Side-chain swaps in a minibinder for a Sphingomonas BLUF domain-containing protein

Target sequence: MECPAPRQLSRVVYISRARTGSRRSDIASLLAQCDRNNPAEELSGLLLADPTSYLQALEGPVDAVARRMALIRTDRRHSHIAIIAEGPIPARQFGHWAMIHRDQTAMSPEAFSRHVAMDVAAVDDIALKAVFLGFARMTV

Starting binder, 82 residues: MRDERREERKLKLIFLLHMPKAVATDIADDSPESKEKFVRFMLKQLDRVFSEGDDDDDDDDDDDIVVEIIVLLEELARENER

Here is the predicted structure of the unmutated complex.
């Protein structure tokens, strides 16, 4: 009988369009769902929201990431999901056991940009930093 | 649907446009190695957009966005040699 192989980590990064009529309550509901569900599946990452879009990096075991992406693809709070990057990773970049989230509608544009810069400061991958800093630059 | 695929592609291109802008102005790490890796990443993303796209549905605005991304990547690569 073979020992189980070590669990492989993966990351998916996607951007999506918030559905018409998206409001602070929809964003808050999505973030609360992330807080409830992600620790049990060992999922971590960074989720940004603004009035028109969501951007998320989702890290964790390959099977957990795949299951969560399947749910994300059917979530009615957003649409038009575009994958920016996906694949195996050697290590997590966004901490452990928690999804960091920032809601642009809940703070000034300057505060949002500062928080995003802090959230990615320790990230070693320039493309991954640029993903989130690029979102903060996207109009306003 | 065709409209959904077009919107997904447009969203991705608009987002990809902002990434080199962030590298040029917001990221302090200017190591030549990091910037070369970033340029290669961006070119792969553009290749994927063209591979996954429906050529008959290409939008002139999409072509303009791609050209702007390439210009920004060339400027970044040129600055990297200094």

The site combines a helical stretch of the target, I126 to M138, with strand residues around I15 and I84 and the loop residue H80. Much of it is nonpolar. The binder lays its first helix across this surface, and its second helix reaches target I126, A127 and the strand at I84.

All structures and binding effects here are model predictions, and none is an experimental finding. Each variant is compared with the reference, the best design so far, which is initially the starting binder. Swaps are always in the binder, and target residues are identified as such.

Q: What do L11F and F15Y do in the first helix?

A: The variant ranks far lower and cannot be placed reliably on the target. In the reference, L11 rests on target I15 and S16, while F15 sits among target I15, L55, I84, V131, F135 and M138. A ring at 11 may crowd the strand, or the tyrosine hydroxyl may be buried without a partner.

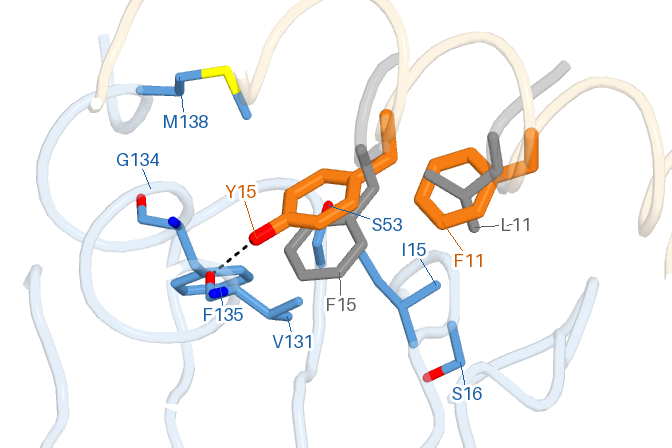
L11F and F15Y near target I15, S16, V131 and F135, with old side chains gray, new ones orange and target residues blue. In every panel, a dashed line is a polar contact in that particular model; some don't hold up in repeat predictions, and the text doesn't count them.

Q: How about L11A with I14L?

A: Predicted affinity decreases sharply, and the binding position becomes uncertain. Alanine removes most of the side chain that meets target I15 and S16, whereas I14 only grazes target M138. Lost packing at 11 is a plausible cause, though the swaps are not separated.

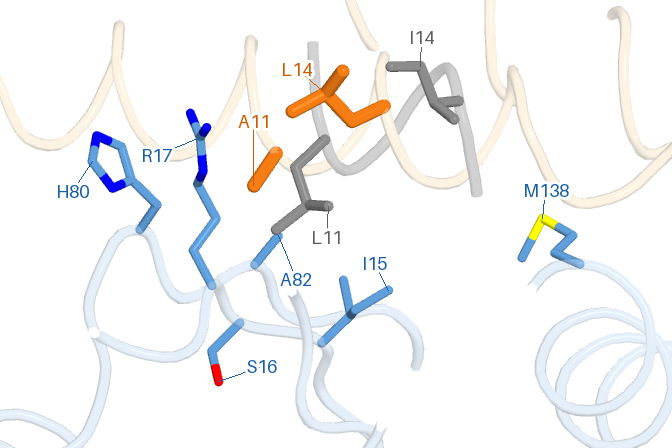
L11A and I14L near target I15, S16 and M138.

Q: What happens with E8R and F41W, one in each contacting helix?

A: The pair is predicted to be strongly deleterious, and no dependable complex emerges. E8 lies against target H80, and arginine reverses its charge. F41 covers target A85 and A127, small residues that allow a close approach and may leave little room for tryptophan.

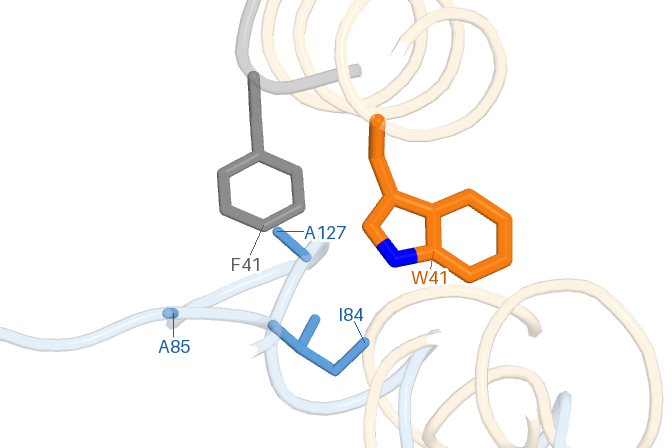
F41W near target I84, A85 and A127, with the variant laid onto the earlier design's pose.

Q: How do K35N and F38I fare in the second helix?

A: They rank much lower, with the docking unresolved. K35 hardly reaches target I126, but F38 lies over target A127 and A130. A shorter, branched isoleucine may cover these alanines less well than a flat ring.

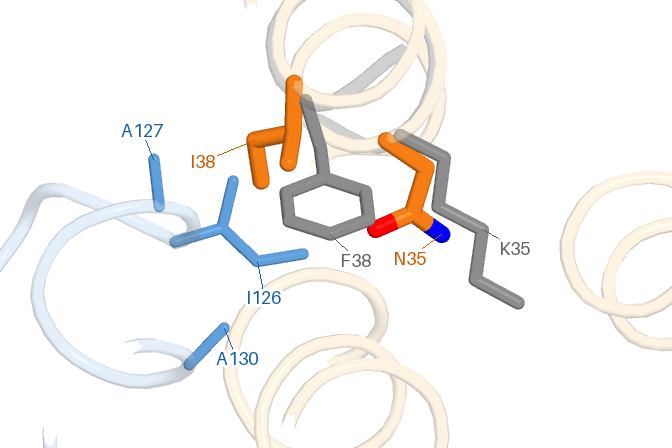
K35N and F38I near target I126, A127 and A130, with the variant laid onto the earlier design's pose.

Q: What is the effect of H18Q and M19A?

A: There is a large decrease in predicted affinity, and the pose is unreliable. H18 fits against target G134, R137 and M138, and M19 against target A130 and V131. Losing the ring and most of the methionine could leave gaps along the target helix.

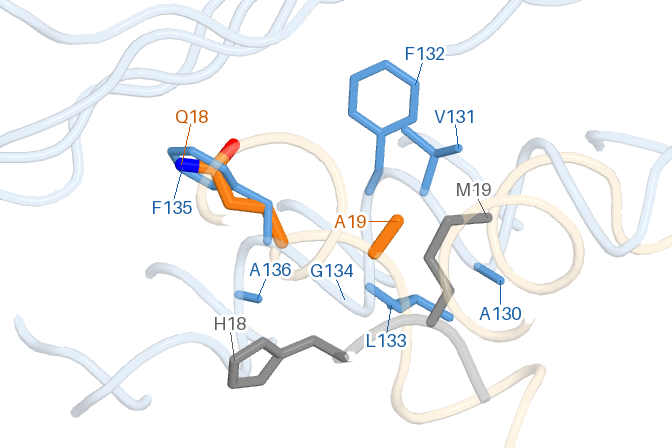
H18Q and M19A near target A130, V131 and G134, with the variant laid onto the earlier design's pose.

Q: What about E4Q with F38L?

A: This variant ranks far below the reference and has no well-defined placement. E4 loses its charge beside target H80. Leucine keeps position 38 nonpolar but, like isoleucine, offers target A127 and A130 no ring. That hints at a shape preference, although either swap could be responsible.

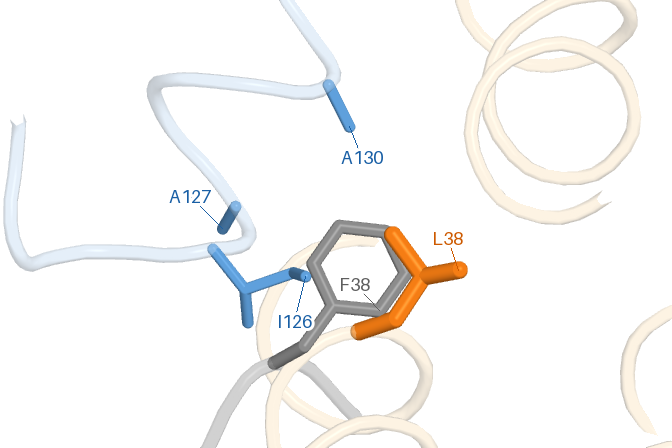
F38L near target I126, A127 and A130.

Q: What follows from E8I and D26L?

A: Predicted affinity decreases greatly. The binder's I8 still touches target H80, but L26 lies against target I126, and the salt bridge from D26 to target R137 is gone. Binder E4 and E7 leave target H80, and L11 leaves target I15. Binder F15, V23 and F41 gain contacts with target G134, A130 and I84, respectively. The added nonpolar contact apparently cannot make up for the lost charge pair and the shifted helix.

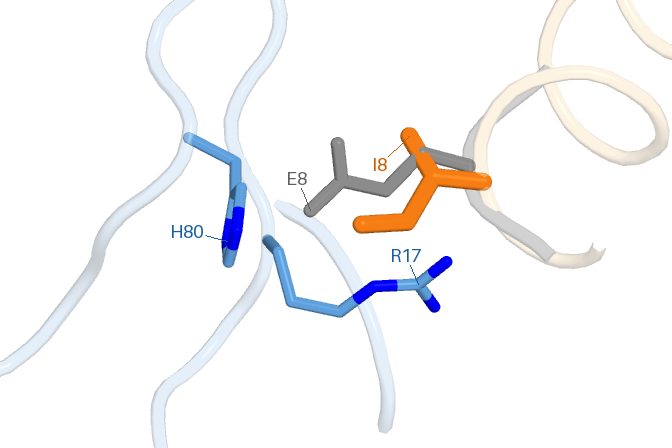
E8I near target R17 and H80, with the old binder laid onto the new pose.

Q: How does the design respond to L11Y and S34Y?

A: The combination is predicted to be highly deleterious, leaving the complex poorly defined. Large rings replace the leucine at target I15 and S16 and the small serine beside target I126. Crowding at either spot could explain the result.

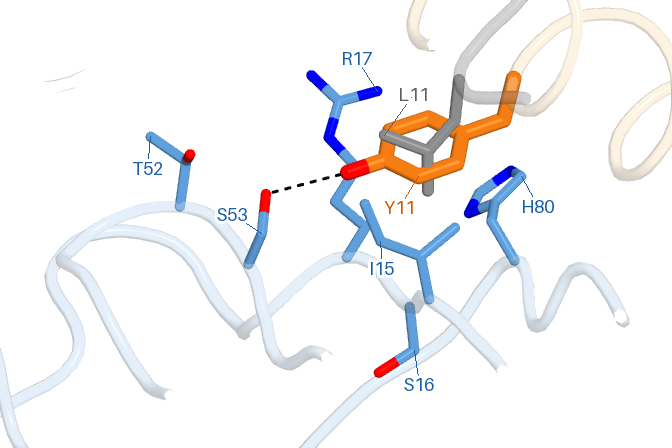
L11Y near target I15, S16 and R17.

Q: And L11M with H18Y?

A: The ranking is far lower, with no trustworthy pose. Methionine offers target I15 and S16 a nonpolar chain of a different shape. Tyrosine is longer than histidine and may not fit where H18 approaches target G134, between target R137 and M138.

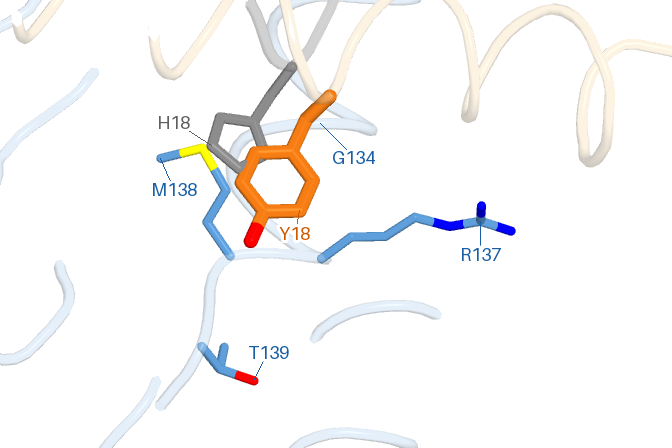
H18Y near target G134, R137 and M138.

Q: What do V23I and S34E do?

A: They decrease predicted affinity steeply, and the binder's position is unsettled. V23 and S34 both touch target I126. Both swaps add bulk around that nonpolar side chain, and glutamate also brings a charge, so either might disturb the fit.

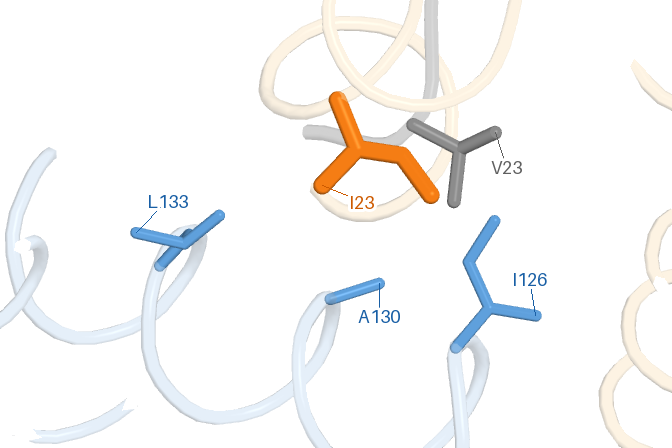
V23I near target I126, A130 and L133.

Q: What comes of K12R and F15L?

A: The variant ranks higher and becomes the reference, carrying both swaps forward. R12 keeps the hydrogen bond that K12 makes to the backbone of target I83, though not its contact with target I84. L15 gives up target L55 but still meets target I15, I84, V131, F135 and M138. Binder R48 also gains a hydrogen bond to the target I83 backbone. The smaller leucine may let the binder settle closer to the strand, but neither swap can be credited alone.

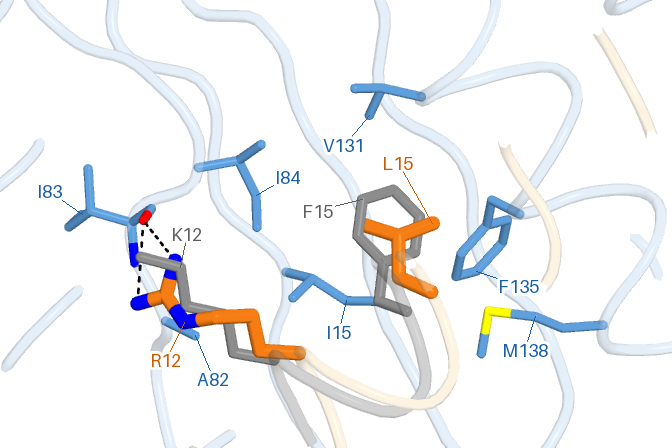
K12R and F15L near target I15, I83, I84, V131 and F135.

Q: How do M19A and I27L fare?

A: Together they are predicted to be strongly deleterious, and the docking is uncertain. Alanine again withdraws the side chain covering target A130 and V131. Leucine moves the branch point of I27, which touches target I126, K129, A130 and L133. M19A recurs in a much weaker-ranked variant, which casts suspicion on it without isolating it.

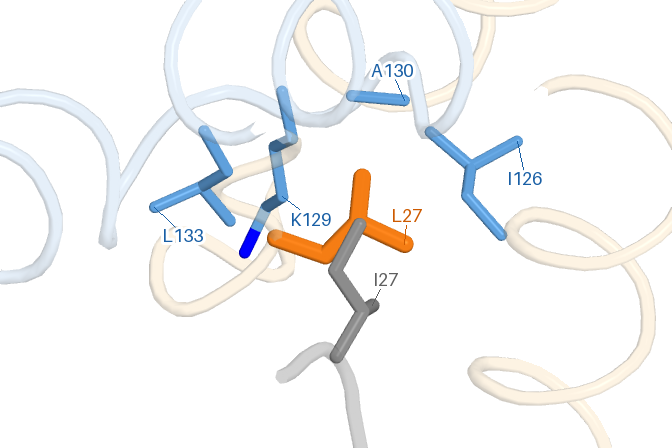
I27L near target I126, K129, A130 and L133, with the variant laid onto the earlier design's pose.

Q: What is the result of E4N and L11E?

A: The design ranks much lower and cannot be positioned with confidence. Asparagine shortens and neutralizes the side chain at target H80. In the current reference, L11 touches target I15, S16 and R17. Glutamate might seem a partner for that arginine, but it probably puts charge where nonpolar packing is preferred.

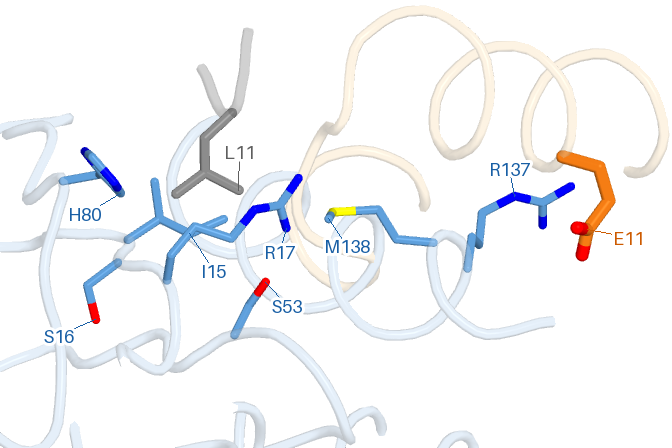
L11E near target I15, S16 and R17, with the variant laid onto the earlier design's pose.

Q: What about M19V with K21Y?

A: Predicted affinity decreases by a wide margin. V19 still touches target A130 and V131, and Y21 lies against target R137 as the lysine does. However, binder L15 loses target V131 and V23 loses target I126. The helix may sit less snugly, though these modest changes do not fully explain so large a drop.

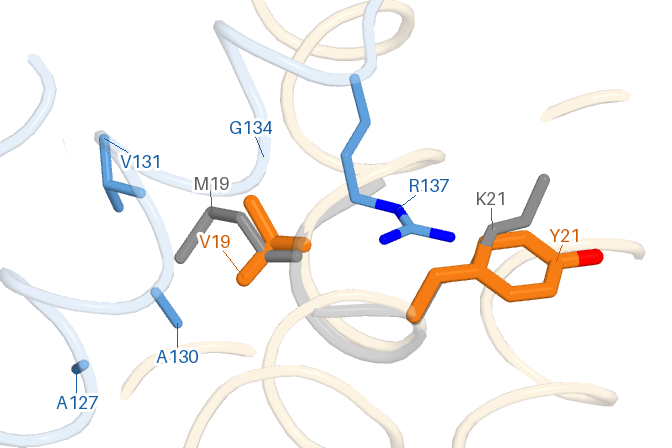
M19V and K21Y near target A130, V131 and R137.

Q: What happens with F38Y and F41Y?

A: This pair ranks far lower, with no reliable complex. In the reference, F38 covers target A127 and A130, and F41 touches target A127. Each swap adds only a hydroxyl, suggesting that at least one position has little tolerance for extra length or polarity.

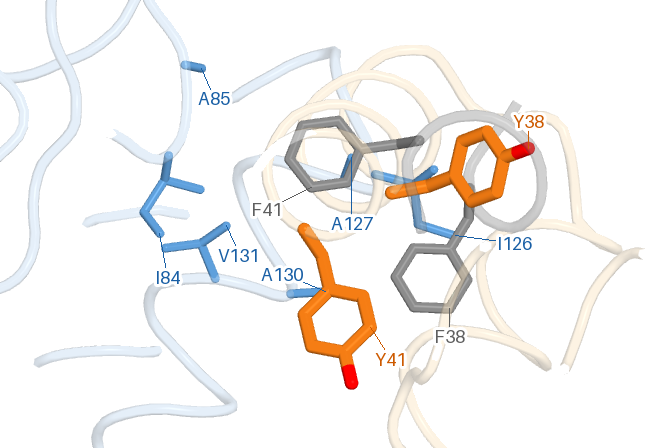
F38Y and F41Y near target A127 and A130, with the variant laid onto the earlier design's pose.

Q: What do I27L and V67K do?

A: Predicted affinity increases, and both swaps are kept. L27 retains target I126, K129 and L133 while releasing target A130, and binder D30 gains contact with target I126. Position 67, in the third helix, has no steady target contact as valine or lysine, so any effect there is presumably indirect. The contacts do not establish which swap helps. Leucine at 27 can evidently be accommodated, which points further toward M19A in their earlier pairing.

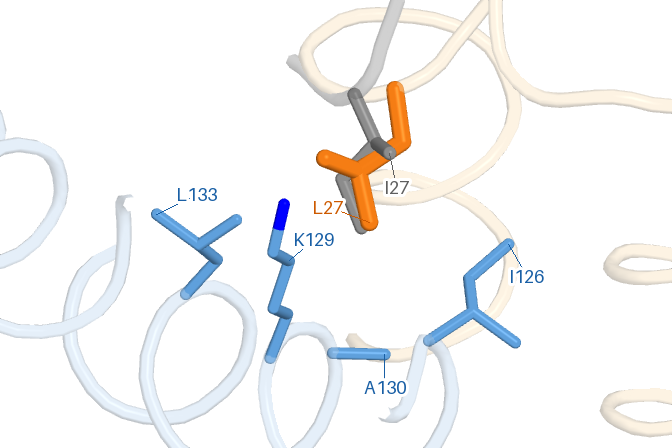
I27L near target I126, K129, A130 and L133.

The best design overall carries K12R, F15L, I27L and V67K. It ranks far higher than the start, and its interface is predicted with confidence.

Final sequence: MRDERREERKLRLILLLHMPKAVATDLADDSPESKEKFVRFMLKQLDRVFSEGDDDDDDDDDDDIVKEIIVLLEELARENER

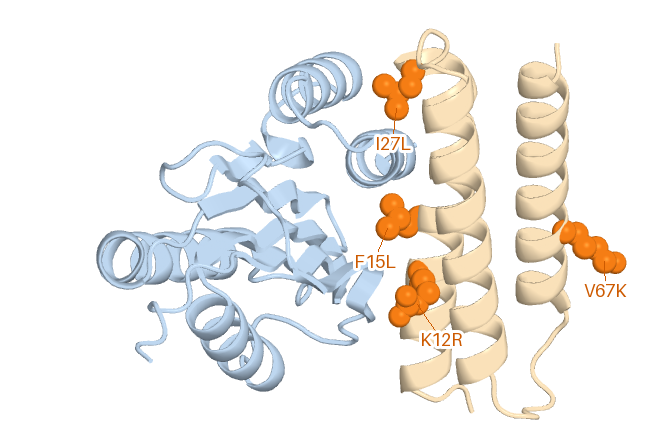
The whole final complex, with the target pale blue, the binder pale orange and side chains that differ from the start as orange spheres.

Since every swap comes paired with another, preferences at single positions are inferences. The predictions favor a nonpolar core: binder L11 against the target strand at I15, L15 among target I84, V131, F135 and M138, and the long M19 over target A130 and V131. They favor H18 at target G134, plain phenylalanine rings at 38 and 41 over target A127, and V23, L27 and a small S34 around target I126.

At the edges, the favored design uses polar side chains with specific partners. Binder T25 hydrogen-bonds to target R137, while D26 and E7 form salt bridges with target R137 and R17, respectively. Binder E4 and E8 flank target H80. Binder R12 and R48 hydrogen-bond to the backbone of target I83, and Q45 to that of target I84.

The predictions argue against shortening M19, replacing L11 or H18, enlarging S34, adding hydroxyls to the core rings, or trading the acidic edge residues for nonpolar ones. This site appears to reward close fit and well-placed polar partners more than added bulk.